Target, a YCII-related domain-containing protein from Kazachstania: MTEWCVVVMDKPGAERKKYGSLHVTGIKPIIKAGILLSGGQINDESNPPKAVGSHLQIRADTKQDVVEMLQNDPFSRYGVWDIDNAIIYRLDCVYRERLDLTL

Starting antibody Fv, with heavy (HC) and light (LC) chains each numbered sequentially: VH: EVKLLESGPGLVQPSQTLSLTCTVSGFSIKDWQVSWVRQPPGKGLEWIAAIDHEDKKSYNSALKSRLSINRDTSKSQVFLKMNSLQTEDTAIYFCTRLNKLQLTIYWGPGTMVTVSS VL: DIQMTQSPPSLSASLGDKVTITCQASQDIRLFAAWYQQKPGKAPRQLIRYMEFPMLGTPSRFSGSGSGRDFSFSISNVASEDIASYYCLQLYGNWTFGAGTKLEIK

In silico complex, binder last:
Amino acid sequence: MTEWCVVVMDKPGAERKKYGSLHVTGIKPIIKAGILLSGGQINDESNPPKAVGSHLQIRADTKQDVVEMLQNDPFSRYGVWDIDNAIIYRLDCVYRERLDLTL
Amino acid sequence: EVKLLESGPGLVQPSQTLSLTCTVSGFSIKDWQVSWVRQPPGKGLEWIAAIDHEDKKSYNSALKSRLSINRDTSKSQVFLKMNSLQTEDTAIYFCTRLNKLQLTIYWGPGTMVTVSS
Amino acid sequence: DIQMTQSPPSLSASLGDKVTITCQASQDIRLFAAWYQQKPGKAPRQLIRYMEFPMLGTPSRFSGSGSGRDFSFSISNVASEDIASYYCLQLYGNWTFGAGTKLEIK
């Protein structure tokens, strides 16, 4: 099964905090299913850091499967993610350390 | 808005061929699996066929010899044919869309097909 | 093909009760199962995905649990609007629905 890396930036003026709990609730099942292998928010270099996007690593057969998952996420449905400009590419992972979900 | 809409003949005679069309909007069938599910009056749900984004076709094994599923991506349509109709094929036929990774399914309103002399 | 055994075929409950519906698959389906509600004359509505995770908009009184071959669906605090048929569905292979459970409120 192929792994995919995703970088998706937030749209200008996105209400990321407003939809954060819906987003986290939605990713829990795909974490348990072994589909979402890594994920987190992308921060800029300000102090304190500001969230500006999301990073995901997803196990899927096709790039289209990944796009479908992103499109149905609350962050896409409520205009947080700039899906049209997302960067999605294949990864042959050599090493990964497991971390438990902290939320 | 995601929509699926079934269309078909309503009434057909035994031994004839059923032809159903699912017309979709709000998404591209190039990217999504579409399945047909039926429900005889007063009975449960039965999956009958699917066609995925790669044009791979799957059929309920009990019905496979009578079924054909196809699609026209340029018309946003999925087609189901069922040969040699019997009265037991009377049912509401639903068109559905699968999001494989989210494990979510959207349903059309269904179309009633009655097989009667 | 994967068989799905759903029980009971019908339930009668009072308002506020907790009810539980079970399904058993003929093989391990991991967590690739869903639960559906269907009211008369309407299309089925998906309530649960991945065996235990609610769809967006599913009332909190609906819950799912289990893994592998055995899984269940519960309604706590049953309300009159919960009168419907409920179906499990496995999505591990070619789809198989359970036979359904009709819920009635006495």

All structures and outcomes here are computed, with no measured affinities behind them.

## Variant 1: LC L31K

LC L31, in CDR-L1, rests against target K32 and A33. Lysine here comes out far behind in the prediction, and the complex cannot be modelled reliably. The substitution probably trades a hydrophobic contact for repulsion from target K32.

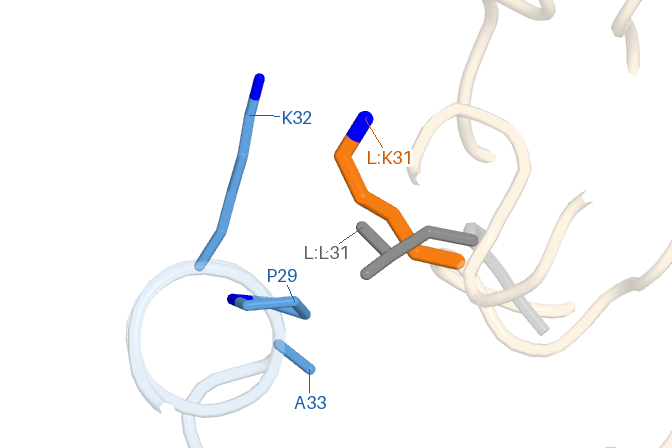
LC L31K near target P29, K32 and A33, with the old side chain gray, the new one orange and target residues blue. Dashes in these pictures mark polar contacts in a single prediction; only those that persist from model to model count as bonds in the text.

## Variant 2: LC F53V

In CDR-L2, LC F53 covers target K28, P29 and K32. Valine is predicted to destabilize the complex severely, leaving no trustworthy pose. It is likely too short to replace a ring lying across proline and the aliphatic parts of the lysines.

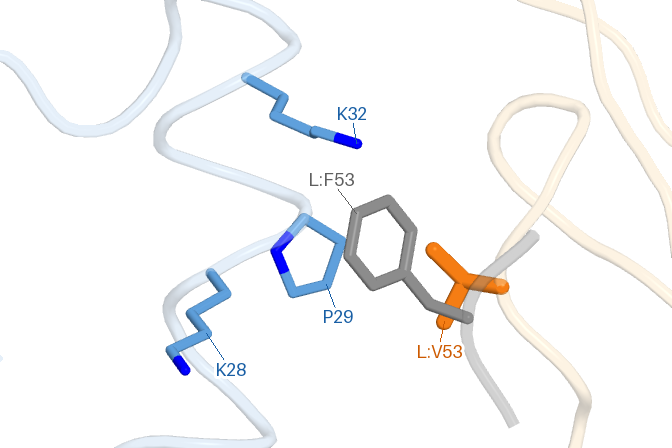
LC F53V beside target K28, P29 and K32.

## Variant 3: HC L101I and LC L31M

HC L101, in CDR-H3, sits among target I35, A60, D65 and M69, while LC L31 touches target K32 and A33. The pair is superior by the score and becomes the reference.

HC I101 keeps those neighbors and adds target I30 and V66, whereas LC M31 retains only target K32. HC N99 also gains a hydrogen bond to target E68. Isoleucine may fit this largely hydrophobic pocket better, though neither substitution is tested alone.

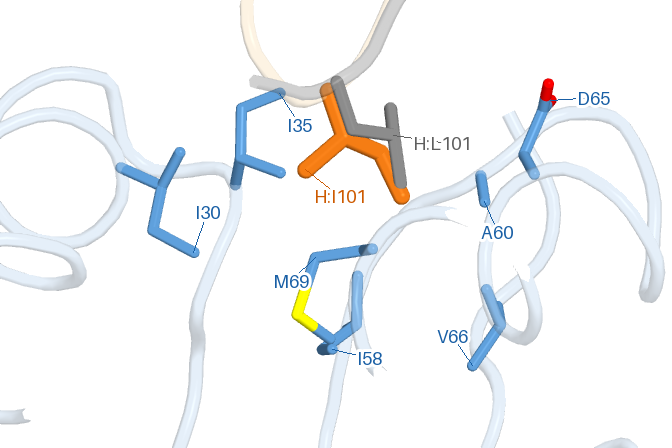
HC L101I among target I30, I35, I58, A60, D65, V66 and M69.

## Variant 4: HC D31S

HC D31, in CDR-H1, lies against target Q64. Serine is expected to help, and it is carried forward. It preserves that contact, so the benefit may come from removing a negative charge near the target's acidic D61, D65 and E68.

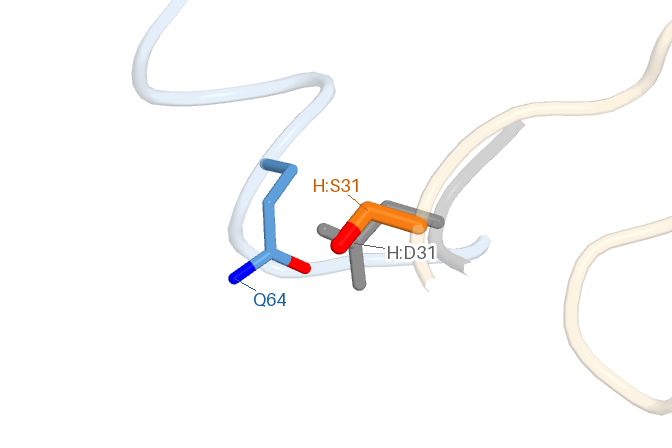
HC D31S next to target Q64.

## Variant 5: HC W32H and HC I101V

HC W32 spans target Q64, D65 and E68, and HC I101 now contacts target I30, D65 and M69. The combination is computed to be unfavorable, so the reference stands.

HC H32 hydrogen-bonds to target D65 and E68, while HC V101 touches target I58 and A60 but loses I30. The new polar bonds may not compensate for shrinking both side chains.

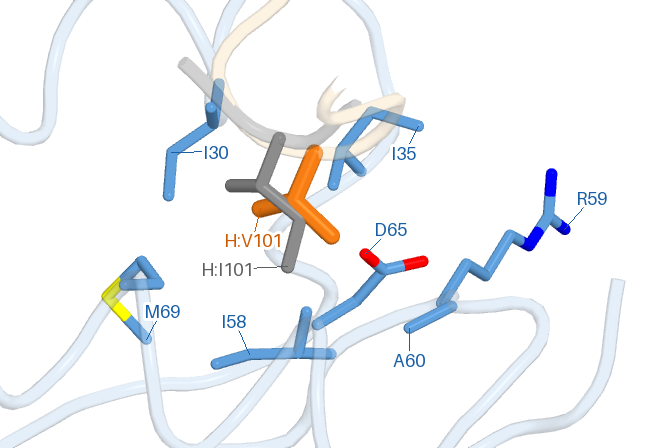
HC I101V among target I30, I35, I58, A60, D65 and M69.

## Variant 6: LC M31K and LC F32K

These CDR-L1 neighbors touch target K32 and I35, respectively. The double lysine is far inferior by the score, yields no dependable pose and is dropped. Lysine at LC 31 is already costly alone, so this says little about LC 32, although charge seems a poor match for target I35.

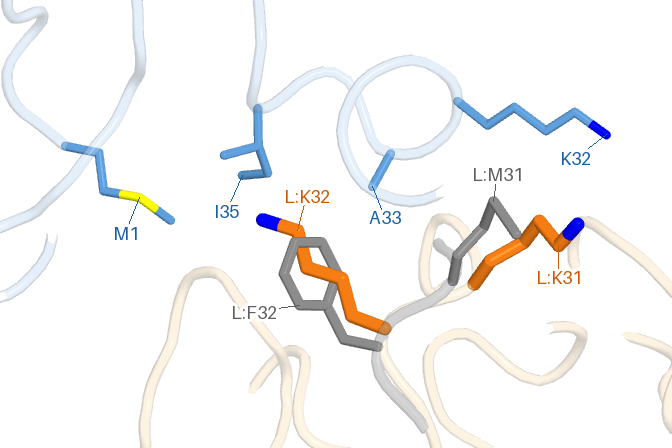
LC M31K and LC F32K near target K32, A33 and I35.

## Variant 7: HC R97I and LC R49D

HC R97, in CDR-H3, forms a salt bridge with target E68, and the framework residue LC R49 only grazes target G26 and P29. Together the substitutions are expected to hurt badly, and the binding mode becomes uncertain. Losing the salt bridge is a plausible cause, but the LC charge reversal could also contribute.

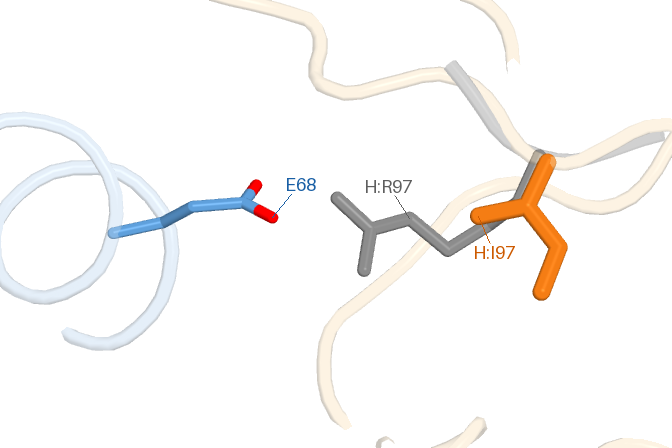
HC R97I near target E68, with the variant superimposed on the earlier design's pose.

## Variant 8: HC K100S and LC Y50I

HC K100 pairs with the charge of target D61 and leans on D65. LC Y50, in CDR-L2, lies over target P29, I30, A33 and I35. This variant falls far behind in the prediction, without a credible pose. It removes a salt bridge and a broad aromatic surface at once, and either loss could be responsible.

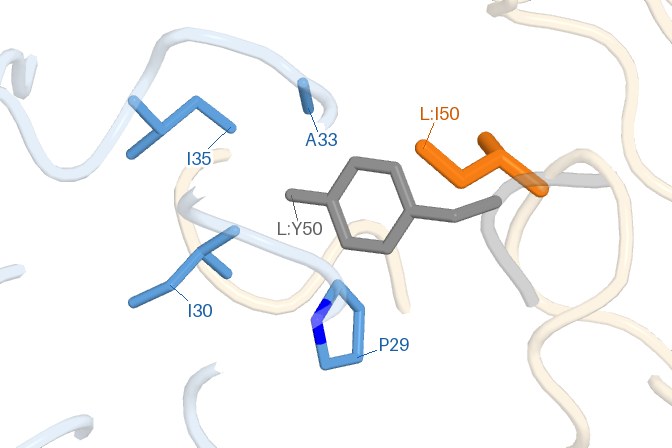
LC Y50I facing target P29, I30, A33 and I35.

## Variant 9: HC W32F and HC N99Q

HC W32 contacts target Q64, D65 and E68, and HC N99 also touches E68. The pair is predicted to stabilize the complex and becomes the new reference.

HC F32 covers the same residues as tryptophan. HC Q99 keeps target E68 and hydrogen-bonds to both the side chain and backbone of D65, while HC S31 gains a backbone hydrogen bond with target T62. Glutamine's extra reach is an attractive explanation, but the smaller ring may matter too.

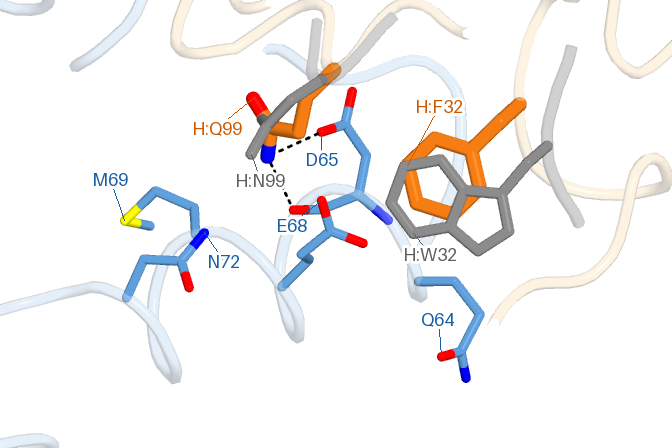
HC W32F and HC N99Q beside target Q64, D65, E68, M69 and N72.

## Variant 10: HC R97M and LC F32D

HC R97 holds its salt bridge to target E68, while LC F32 just brushes target A33. The result is computed to be strongly unfavorable and is not kept.

Neither new residue makes a lasting target contact, and the hydrogen bonds from HC S31 to target T62 and from HC Q99 to the target D65 backbone disappear. This again suggests that the arginine matters, though aspartate could independently disturb CDR-L1.

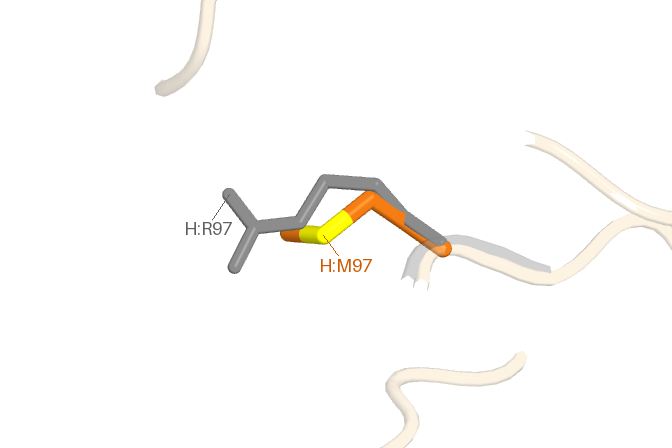
HC R97M, with the old binder superimposed on the new pose and no target residue close enough to draw.

## Variant 11: HC F32R

HC F32 lies along target Q64, D65 and E68. Arginine is inferior by the score, so phenylalanine stays.

HC R32 makes a salt bridge with target E68 and a hydrogen bond to the Q64 backbone. However, HC Q99 loses its hydrogen bonds to target D65, and HC S31 loses its bond to target T62. The added charge pair apparently does not repay the lost ring and disrupted network.

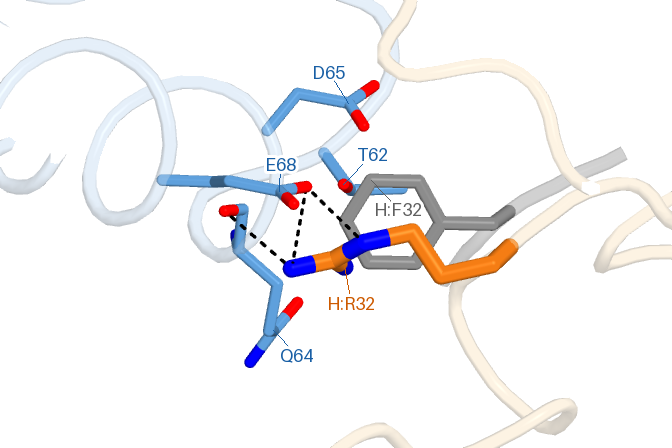
HC F32R near target T62, Q64, D65 and E68.

## Variant 12: LC R30N and LC F53Y

LC R30 hydrogen-bonds to the backbone of target A33, and LC F53 contacts target P29 and K32. The variant comes out about level in the prediction, leaving the reference unchanged.

LC N30 makes only glancing contact with target A33, and LC Y53 sits on target K28 and P29. Unless the effects cancel, the arginine's hydrogen bond is dispensable and either ring will serve.

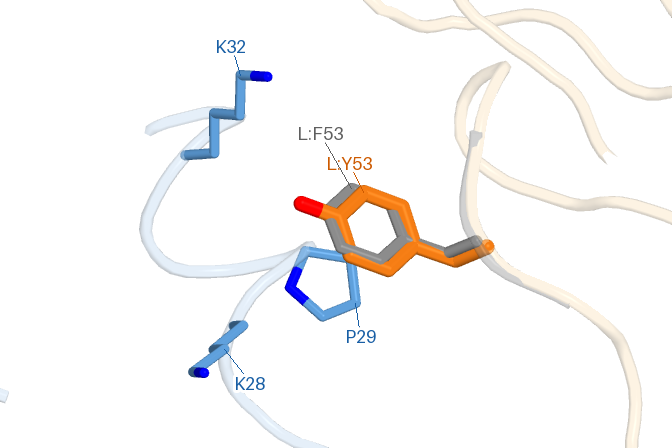
LC F53Y beside target K28, P29 and K32.

## Variant 13: HC D55G and LC E52D

HC D55, in CDR-H2, has no persistent target contact. LC E52, in CDR-L2, forms a salt bridge with target K32. This pair comes out ahead in the prediction and takes over as the reference.

HC G55 remains out of contact, and LC D52 keeps the salt bridge. LC F53 shifts from target K32 toward T25 and G26, and HC Q102 gains a hydrogen bond to target N72. The shorter acid may seat CDR-L2 better, or glycine may act indirectly; the contacts do not settle which.

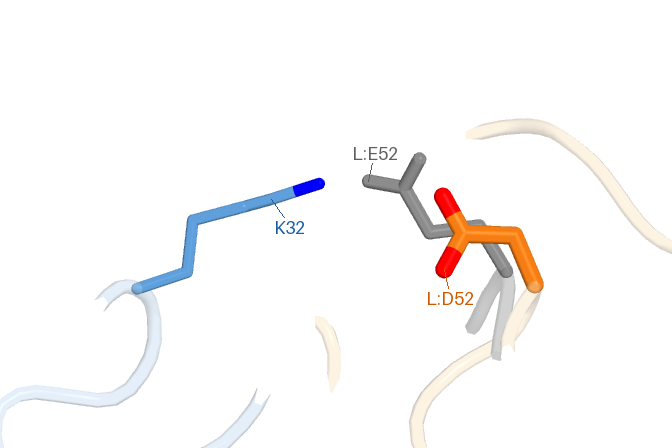
LC E52D next to target K32.

## Variant 14: LC Y50E and LC L56A

LC Y50 covers target P29, I30 and A33, and LC L56 rests on target R77. Replacing both is expected to hurt, and the reference is retained.

LC E50 keeps only target P29, and LC A56 scarcely reaches target R77. HC I101 also loses target I30 and I58. Glutamate probably suits this nonpolar patch poorly, although trimming the leucine may add to the cost.

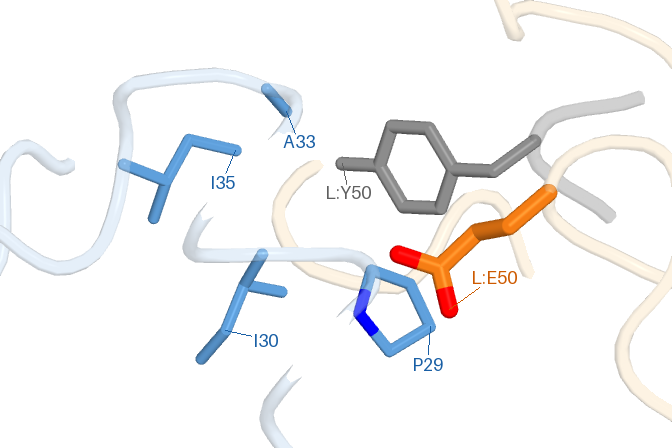
LC Y50E facing target P29, I30, A33 and I35.

## Variant 15: LC M31I and LC F53Y

LC M31 now touches target P29, K32 and A33, while LC F53 lies on target T25, G26 and P29. The outcome is essentially a tie by the score, and neither substitution is adopted.

LC I31 keeps target K32 and A33, and LC Y53 again settles on target K28 and P29. Both positions seem tolerant as long as LC 31 stays hydrophobic and LC 53 aromatic.

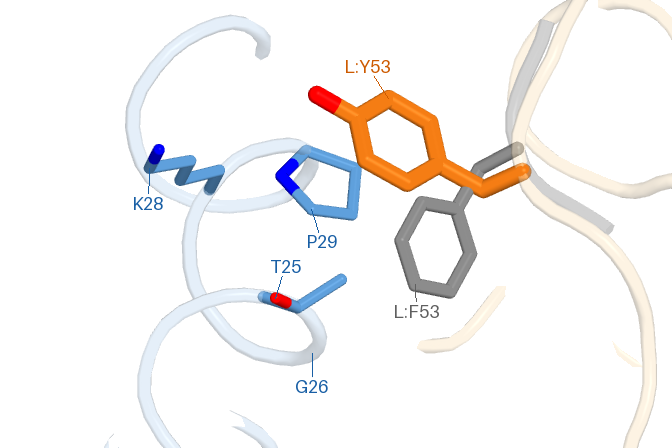
LC F53Y near target T25, G26, K28 and P29.

## Variant 16: HC F32V and LC R30Y

HC F32 contacts target Q64, D65 and E68, and LC R30 bonds to the target A33 backbone. The combination is predicted to destabilize the complex greatly and is discarded.

Neither replacement stays in touch with the target, and HC Q99 and K100 each lose a hydrogen bond to target D65. Since variant 12 tolerates losing LC R30, the missing HC ring is the likelier cause, though a bulky tyrosine could bring its own problems.

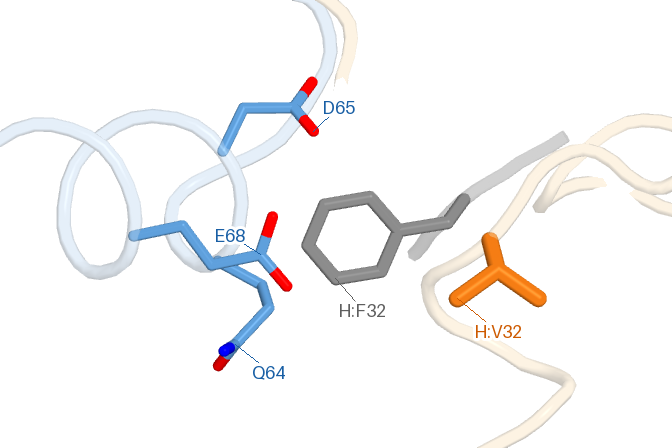
HC F32V beside target Q64, D65 and E68.

## Variant 17: HC Y106L and LC Y50S

HC Y106, in CDR-H3, hydrogen-bonds to target E68, and LC Y50 lies across target P29, I30 and A33. Removing both tyrosines is computed to be unfavorable, so the reference holds.

HC L106 has no stable target contact, and LC S50 only skims target P29. As in variant 14, HC I101 loses target I30 and I58, suggesting that LC Y50 helps seat it. The lost hydrogen bond may also count.

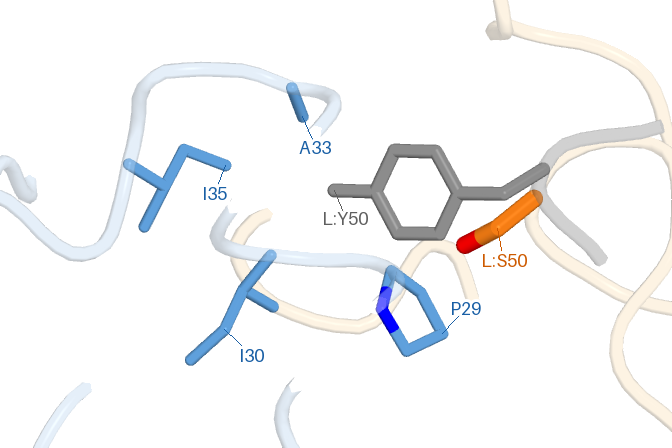
LC Y50S facing target P29, I30, A33 and I35.

## What the predictions favor

The best design is variant 13: VH: EVKLLESGPGLVQPSQTLSLTCTVSGFSIKSFQVSWVRQPPGKGLEWIAAIDHEGKKSYNSALKSRLSINRDTSKSQVFLKMNSLQTEDTAIYFCTRLQKIQLTIYWGPGTMVTVSS VL: DIQMTQSPPSLSASLGDKVTITCQASQDIRMFAAWYQQKPGKAPRQLIRYMDFPMLGTPSRFSGSGSGRDFSFSISNVASEDIASYYCLQLYGNWTFGAGTKLEIK

It carries HC D31S, W32F, D55G, N99Q and L101I, plus LC L31M and E52D. It comes out far ahead of the start in the prediction, with a confidently modelled interface.

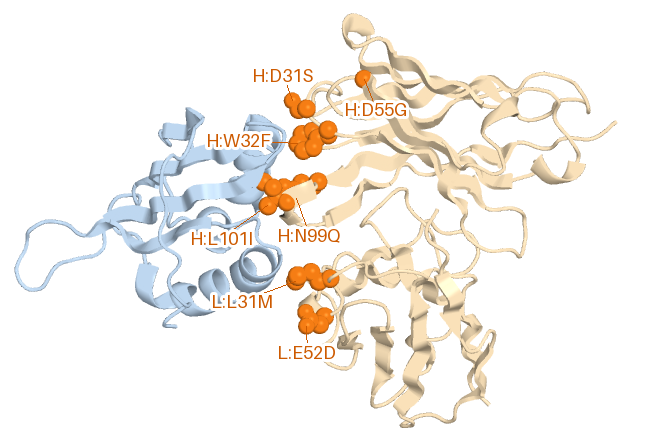
The final complex, with the target pale blue, the binder pale orange and side chains that differ from the start as orange spheres.

The predictions favor a hydrophobic center, with isoleucine at HC 101 reaching target I30, I35, I58, A60, V66 and M69. Next to it, the target helix bearing P29 appears to want tyrosine at LC 50, an aromatic ring at LC 53 and a hydrophobic side chain at LC 31. Aspartate at LC 52 pairs with target K32.

On the target's acidic side, the favored design places HC R97 and Y106 against E68, HC Q99 against D65 and HC K100 against D61. HC 31 is better as serine than aspartate, and HC 32 does best as phenylalanine in the combinations tried.

The clearest things to avoid are lysine at LC 31, valine at LC 53 and arginine at HC 32, each unfavorable alone. Replacing HC R97, K100, Y106 or LC Y50 also looks risky, though that evidence comes only from paired substitutions. Throughout, the predictions favor modest adjustments that preserve existing packing and hydrogen bonds over new polar contacts made at their expense.